Researcher: The target is GTP-dependent dephospho-CoA kinase from Thermoproteota archaeon.
Target sequence, possibly one domain of the protein: MLLKGNELVVDVKLRDECRAILAKPRGPLRKSLGAEVFRGCRLIVAVGDRVSASLVEAGVEPDVAIVDMMEKRERVDLPALLLGRRVIETGNPAGTITREAWRSVQDAIAAAIGGEKVTVLVDGEEDLLGFPAVILSPIDAAVVYGQPGRGAVVVRVDEERRTEAIELLERCFEPYGQWGN
Starting binder, a minibinder of 66 residues: MTFKEAVAAHGGKMTKKQADRFMIKAVRRMLRAVKRGKMTEEEGENLKAEYVADYYERIQYLKENQ

In silico complex, binder last:
Amino acid sequence: MLLKGNELVVDVKLRDECRAILAKPRGPLRKSLGAEVFRGCRLIVAVGDRVSASLVEAGVEPDVAIVDMMEKRERVDLPALLLGRRVIETGNPAGTITREAWRSVQDAIAAAIGGEKVTVLVDGEEDLLGFPAVILSPIDAAVVYGQPGRGAVVVRVDEERRTEAIELLERCFEPYGQWGN
Amino acid sequence: MTFKEAVAAHGGKMTKKQADRFMIKAVRRMLRAVKRGKMTEEEGENLKAEYVADYYERIQYLKENQ
């Protein structure tokens, strides 16, 4: 059991054999992300620099943006709008989900439900933070992430999507570090 | 280093990409300074507001001169 309630109880890493399973889109693919895509959504959570930039360029401000800046690869196309709002920095090494990053996403979503706009600035990689984004978002939120070369995936959160994300998390991740607690 | 000093360090030719890169590094430095107790959260937010204002000024300049 990697979760107790809404909390990650140990840092985890992705099992190598699950990379192909996670490569499948978990919702509709979209070539454009205009406001019509999000009609009726309670909350918009963007995971990734490219998706976040695309949303802002389309006039759609995500309530939560989870971005890593990719300084190692010198990708810096973060819209300045995202830096002028509340920013929470967290670490999240490649191939992992840390308790710190999980808690940061949880805090960002809670603030966004309260009406704030929050950027989670990740030192490391943010792509696996789609798991806490889906699991912790309210029903009728939209979680958006990129599918390289294929556009963006939009996940409308409902109980089925949340249950699927929890099952994949438990199946595809294992405790990471020197003690599993 | 202020944003204006960074522009001068690029000979007044700081591109949008370079401005973005500077902004991200500046915000990370500010957040780390607050975390380490070298400035308060209020001081950090004030510093960020200055960077954001200078960034938008630079972006507007680039739009008007392209």
The structures are modelled, and every effect on binding is a computed call, based on how a structure prediction model rates the interface, not a measurement. The first variant carries V27Y and R28Y, neighbours on the binder's second helix. What happens?

Modeller: Computed binding goes down sharply, so the starting design stays the best design so far. Before the mutations, V27 rests against the target's L83. R28 does more: it pairs with the acid E89, hydrogen-bonds to the backbone of D68 and V122, and lies along L121. With both tyrosines in place, the model no longer settles on a placement it trusts. Tyrosine has no positive charge to offer E89, which may be part of the problem, but the two mutations can't be separated.

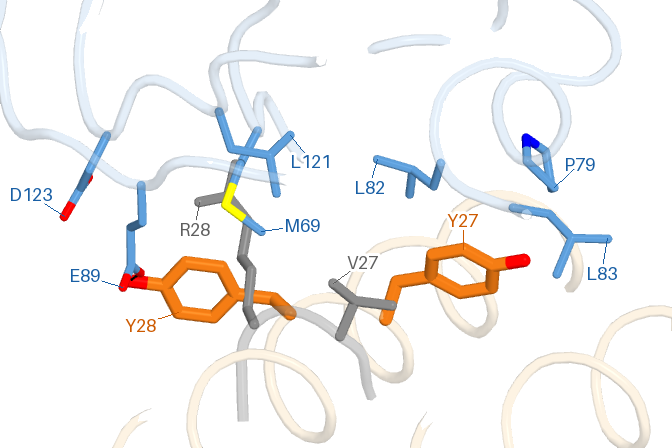
V27Y and R28Y, with the old side chains in gray, the new ones in orange and target residues including L83, E89 and L121 in blue. These views use one predicted model apiece and draw its polar contacts as dashes; the description keeps to bonds found in a majority of the models.

Researcher: Next, L31F on the second helix together with V52F on the third. What does that pair do?

Modeller: It sends computed binding up by a large margin, and this variant becomes the best design so far. L31 touches only the target's V87, while F31 reaches V87, E89 and L121. V52 just grazes G84, while F52 lies against A80, L81, L83 and G84. There is a cost, as R28 loses its salt bridge with E89 and its contacts with L121 and the V122 backbone. The likely reason for the gain is size: each phenylalanine covers more of the target's greasy surface than the residue it replaces. How much each one contributes is unknown.

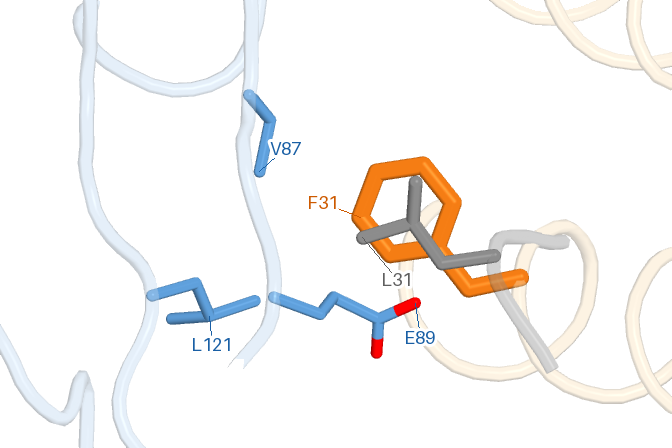
L31F beside target residues V87, E89 and L121.

Researcher: Keeping both phenylalanines, what about I24V and M30I, both on the second helix?

Modeller: Computed binding goes down, and the pair is dropped. I24 sits among the target's M69, L78, A80 and L83; V24 keeps only L78 and L83. Residue 30 has no lasting contact with the target before or after. Valine is one carbon smaller than isoleucine, which probably explains the lost contacts. R21 gains a salt bridge with D77, but that doesn't rescue the variant.

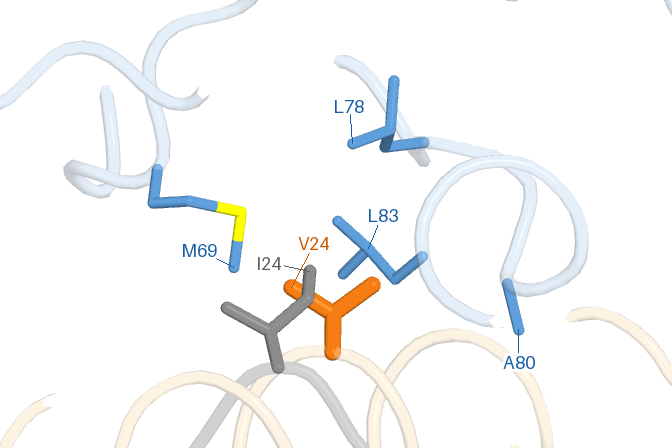
I24V beside target residues M69, L78, A80 and L83.

Researcher: Suppose I24V comes with R21V instead, one helical turn or so earlier.

Modeller: Down again, and this time the computed drop is large. In the best design so far, R21 only brushes the target's E71; V21 leans on V76 instead. V24 is left with L83 alone. This stretch of the target is rich in acids, E71, E74 and D77 among them, so giving up arginine's positive charge is a plausible handicap. The mutations arrive together, so that remains a guess.

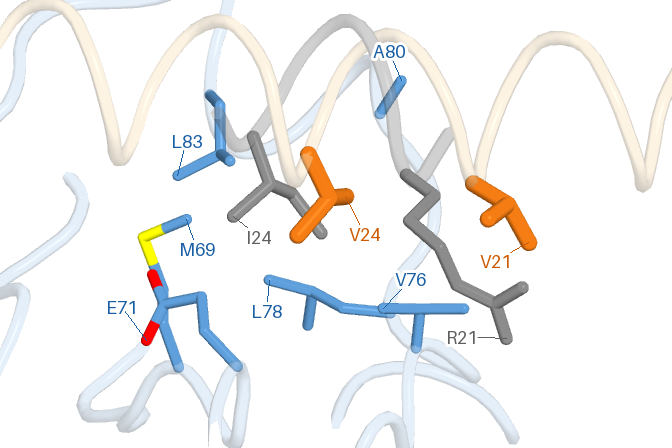
I24V and R21V, with target residues including E71, V76, L78 and L83.

Researcher: And I24M, paired with Y56K on the third helix?

Modeller: Computed binding falls a long way, and the model can't place the variant with confidence. I24 had its four greasy neighbours, while Y56 had only light contact with the target's L81 and G84. Methionine is longer and floppier than isoleucine, so it may fit that pocket less well, but Y56K could equally be at fault.

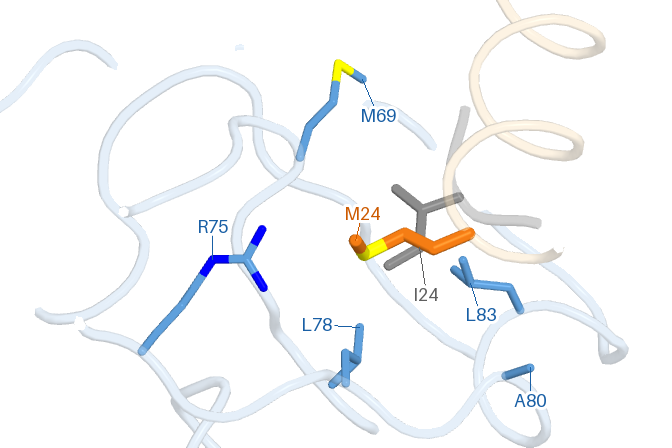
I24M beside target residues M69, R75, L78, A80 and L83.

Researcher: Now K25Y on the second helix with K48Q on the third.

Modeller: That variant also takes computed binding down sharply. K48 hydrogen-bonds to the backbone of the target's L83 and R85 and rests on G84; Q48 holds none of this. Residue 25 has no lasting contact either way. Glutamine is shorter than lysine and uncharged, so it probably can't replace lysine's reach.

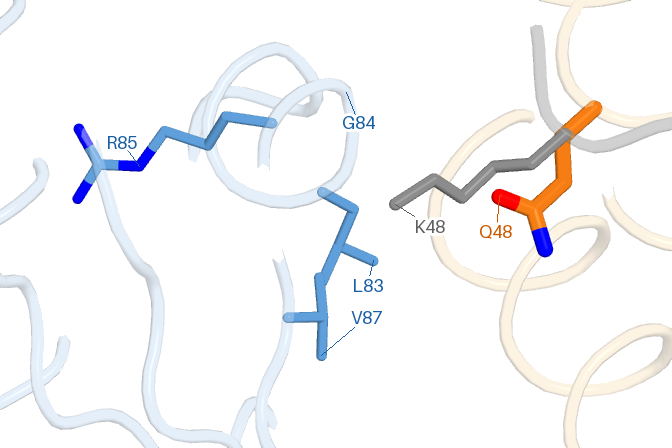
K48Q beside target residues L83, G84, R85 and V87.

Researcher: What if the two phenylalanines are trimmed, with F31L and F52I?

Modeller: A large computed loss, and the best design so far is unchanged. L31 falls back to touching V87 alone, and I52 only grazes A80, L83 and G84. The binder also shifts on the target. R28 regains its salt bridge with E89 and its contact with L121, yet I24 loses A80 and L83. Both replacements are greasy but smaller and lack the aromatic ring, so lost coverage is the likely cause.

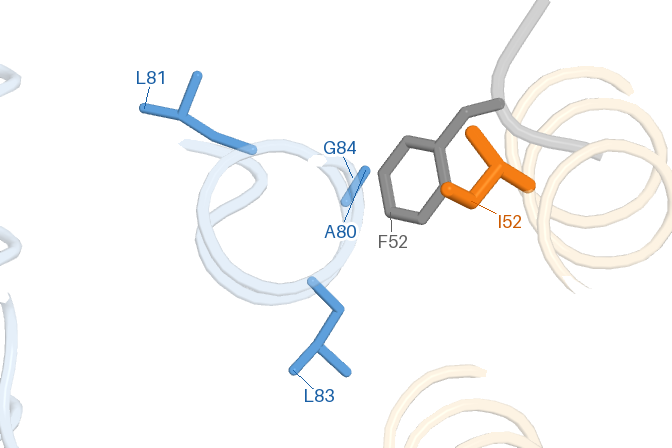
F52I beside target residues A80, L81, L83 and G84.

Researcher: Then F31I with K48R.

Modeller: Computed binding goes down, though less steeply than with the last pair. I31 touches E89 but loses V87 and L121. R48 keeps both backbone hydrogen bonds, to L83 and R85, and gives up only the contact with G84. Since arginine preserves most of lysine's role, the smaller side chain at 31 looks the likelier weak point, but nothing here isolates it.

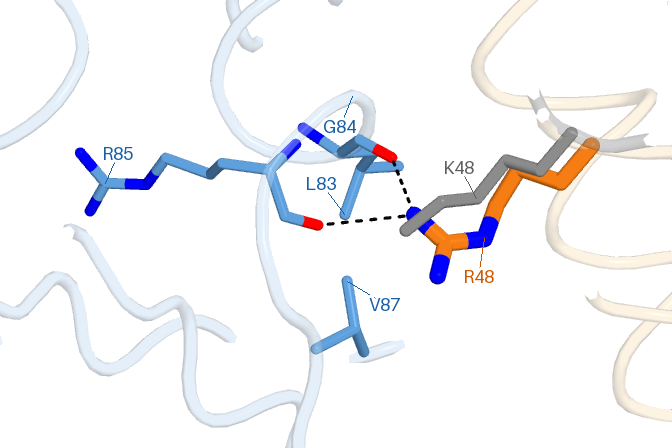
K48R beside target residues L83, G84, R85 and V87.

Researcher: F31H and Y55E, one on each of those two helices?

Modeller: Far worse by the computed ranking, with no trustworthy placement on the target. F31 was lying against V87, E89 and L121, and Y55 against L81. Histidine is more polar than phenylalanine, and glutamate puts a negative charge where a tyrosine ring had been. Both changes suit greasy neighbours poorly, which may be why the interface is lost.

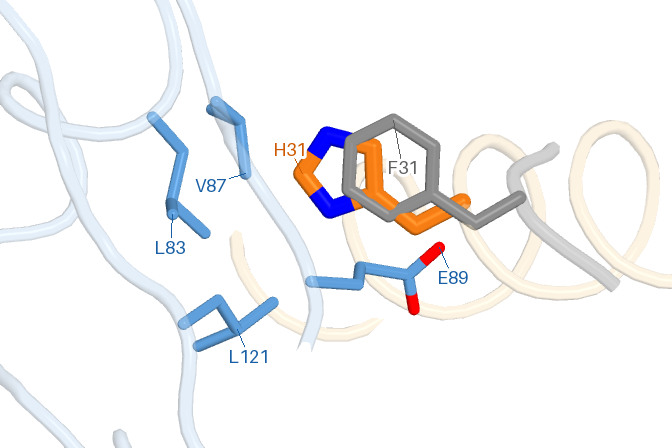
F31H, with the variant laid onto the earlier design's pose, near target residues L83, V87, E89 and L121.

Researcher: I24M again, but now with Y55L.

Modeller: Computed binding drops sharply once more, and the placement is again uncertain. I24M has now failed with two different partners, which strengthens the case against methionine without proving it. At 55, leucine is still greasy but has no aromatic ring, so it may cover the target's L81 less well.

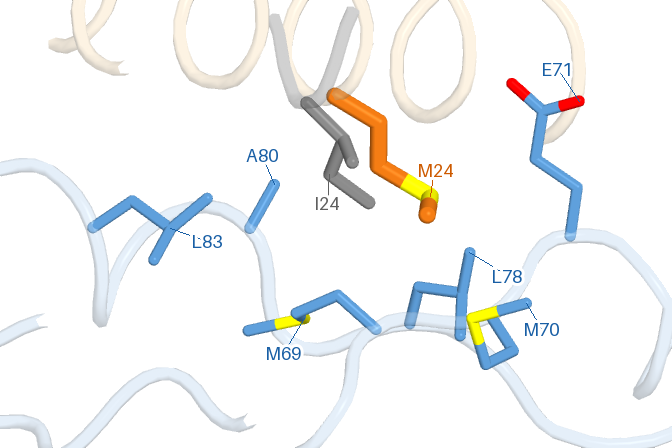
I24M, with the variant laid onto the earlier design's pose, near target residues including M69, L78, A80 and L83.

Researcher: How about K25H and K48E?

Modeller: A steep computed fall, and the model has no settled answer for where the binder sits. The known loss of position is at 48, where lysine had been bonded to the backbone of L83 and R85. Glutamate is shorter and reverses the charge, so it is unlikely to stand in for lysine. K25 had no lasting contact to lose, so the contacts say nothing about K25H.

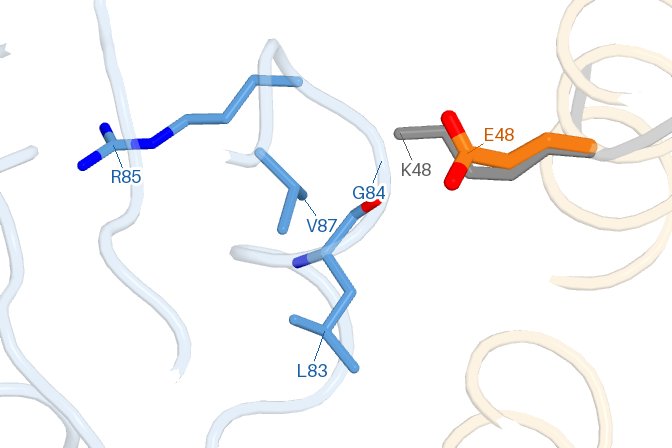
K48E, with the variant laid onto the earlier design's pose, near target residues L83, G84, R85 and V87.

Researcher: Something gentler: M23L and V27I, both greasy for greasy on the second helix.

Modeller: Computed binding goes down, so neither is kept. Contacts at the mutated positions hardly change: residue 23 still grazes the target's A80, and residue 27 still rests on L83. Around them, D20 loses A80 and I24 loses L78 and A80, while R28 regains L121 and the backbone of V122. With losses and gains mixed like this, the contacts don't clearly explain the result.

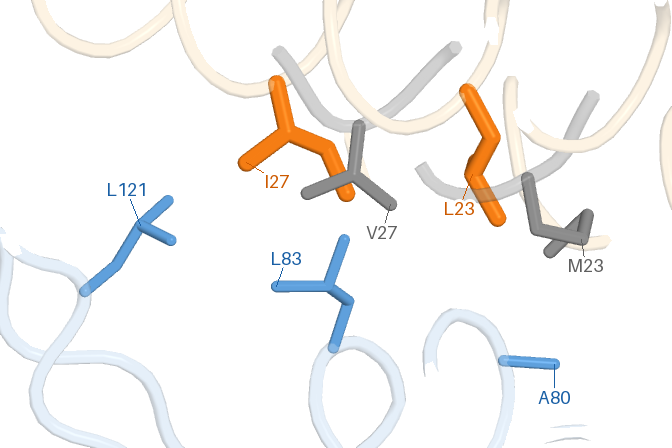
V27I and M23L beside target residues A80, L83 and L121.

Researcher: K17L, near the start of the second helix, with F31D?

Modeller: This one goes down sharply in the computed ranking, and the binder is placed differently on the target. K17 had only light contact with D77, and L17 has none that lasts. D31 loses everything F31 was touching. An acid is a poor substitute for an aromatic ring beside V87 and L121, and it would also be repelled by E89, so F31D probably does harm. K17L may add to it.

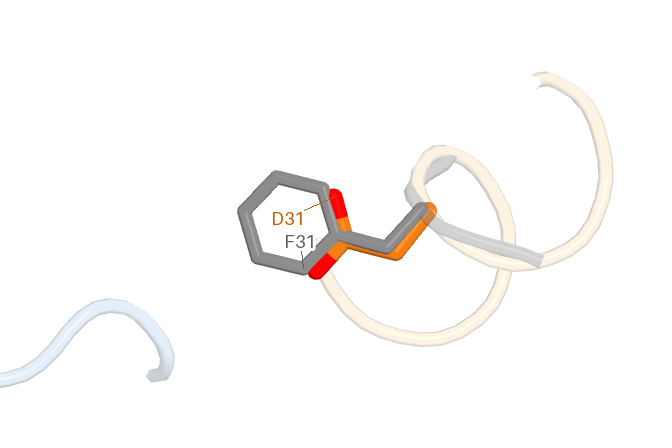
F31D, with the old binder laid onto the new pose and no target residue close enough to be drawn.

Researcher: I24V comes back, this time with K35R further along the same helix.

Modeller: Computed binding goes up, and this variant takes over as the best design so far. V24 again keeps L78 and L83 and loses M69 and A80, as it did alongside M30I. What differs is residue 35. K35 had no lasting contact, whereas R35 forms salt bridges with the target's E89, E100 and D123 and also touches M69 and T90. R21 now pairs with D77, and R28 with D49. Arginine's broad charged group suits a cluster of acids, so K35R probably drives the gain, though it was never tried without I24V.

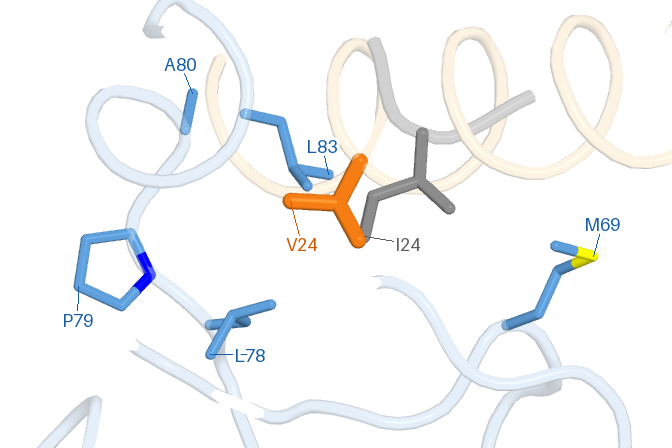
I24V beside target residues M69, L78, P79, A80 and L83.

Researcher: On that new background, R32Q and Y55Q.

Modeller: Computed binding falls steeply, with no reliable placement. R32 had been hydrogen-bonded to the backbone of the target's M69 while lying over M69 and M70, and Y55 had been resting on A80. Glutamine is shorter than arginine and uncharged, and it lacks tyrosine's ring, so either swap could plausibly weaken the interface.

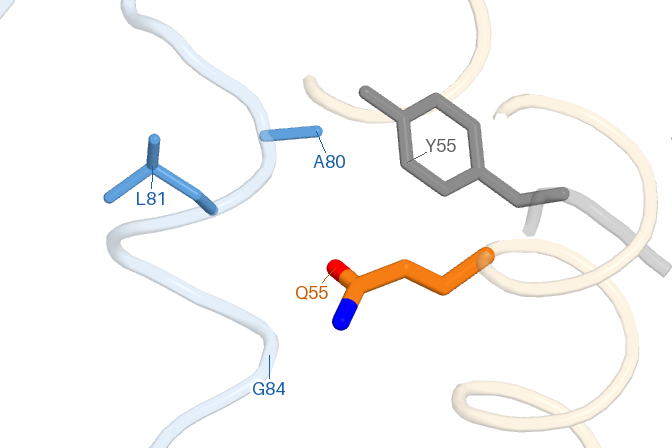
Y55Q, with the variant laid onto the earlier design's pose, near target residues A80, L81 and G84.

Researcher: D20L with F52I?

Modeller: Another large computed drop, and the best design so far stands. D20 and F52 both lie against A80, and F52 also covers L83 and G84. The variant has no confident placement, so its new contacts can't be read. F52I has now failed beside two different partners, which fits the idea that isoleucine is too small there. D20L may share the blame.

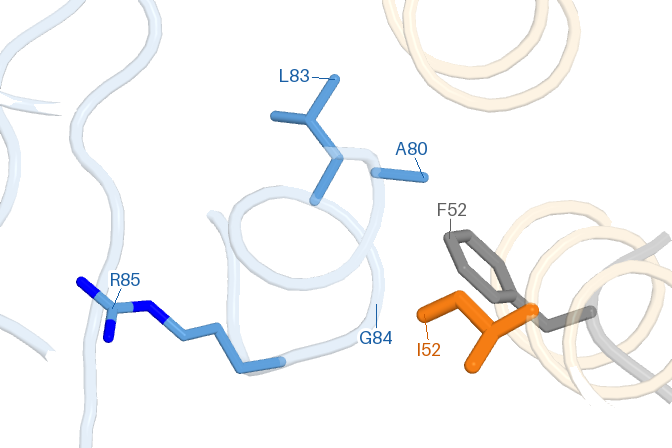
F52I, with the variant laid onto the earlier design's pose, near target residues A80, L83, G84 and R85.

Researcher: And D20Y with K25I?

Modeller: Sharply down in the computed ranking, again without a settled placement. D20 was touching A80, and K25 was only skimming the target's E71. Tyrosine is much bulkier than aspartate and may crowd the spot, while isoleucine removes a positive charge near an acid. The contacts can't say which matters more.

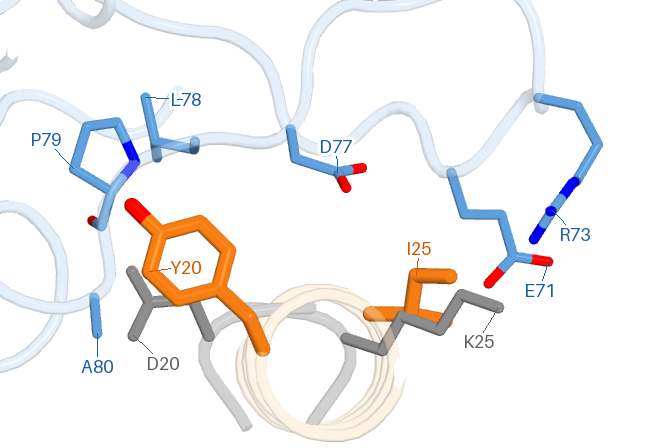
D20Y and K25I, with target residues including E71, D77, L78 and A80.

Researcher: Where does that leave the design?

Modeller: The overall best is the variant that added I24V and K35R to L31F and V52F. Its computed binding is far above the starting design's, and its interface is predicted with confidence.
Final design: MTFKEAVAAHGGKMTKKQADRFMVKAVRRMFRAVRRGKMTEEEGENLKAEYFADYYERIQYLKENQ

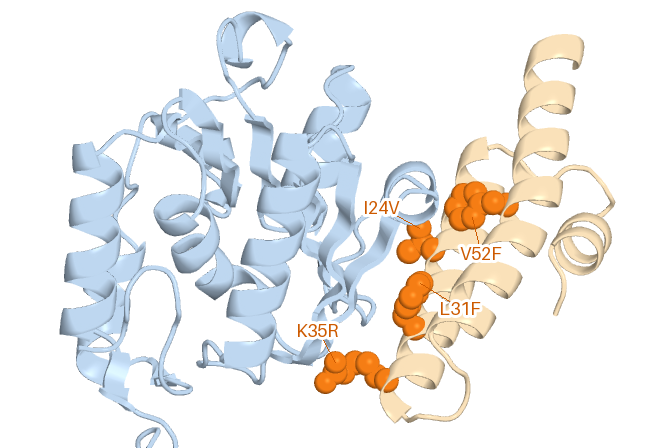
The whole final complex, with the target in pale blue, the binder in pale orange and the side chains that differ from the start shown as orange spheres.

Researcher: So what does this target want from a binder?

Modeller: The predictions favor a greasy centre ringed by positive charge. At 31 and 52 they favor phenylalanine. F31 covers V87 and L121, and F52 covers A80, L83 and G84. Leucine, isoleucine, histidine and aspartate at 31 all came with computed losses, as did isoleucine at 52, though always with a second mutation.

Position 24 wants a compact, branched, greasy side chain against L78 and L83. Valine is in the best design, but it also appeared in two variants that fell, so its own effect is unsettled. Methionine is best avoided.

Around that centre, arginine at 35 meets E89, E100 and D123. Arginines at 21 and 28 pair with D77 and D49, and R32 holds the backbone of M69. Replacing any of those last three with an uncharged residue came with a large computed loss, each time in a pair. At 48, lysine is the safest choice: glutamine and glutamate fell sharply, and arginine fell less, beside F31I.

Tyrosine at 55 is worth keeping, since glutamate, leucine and glutamine all accompanied steep drops. So is aspartate at 20, where leucine and tyrosine did the same. The main things to avoid are shrinking the phenylalanines, putting acids at 31 or 48, and stripping positive charge from the side that faces the target's acids.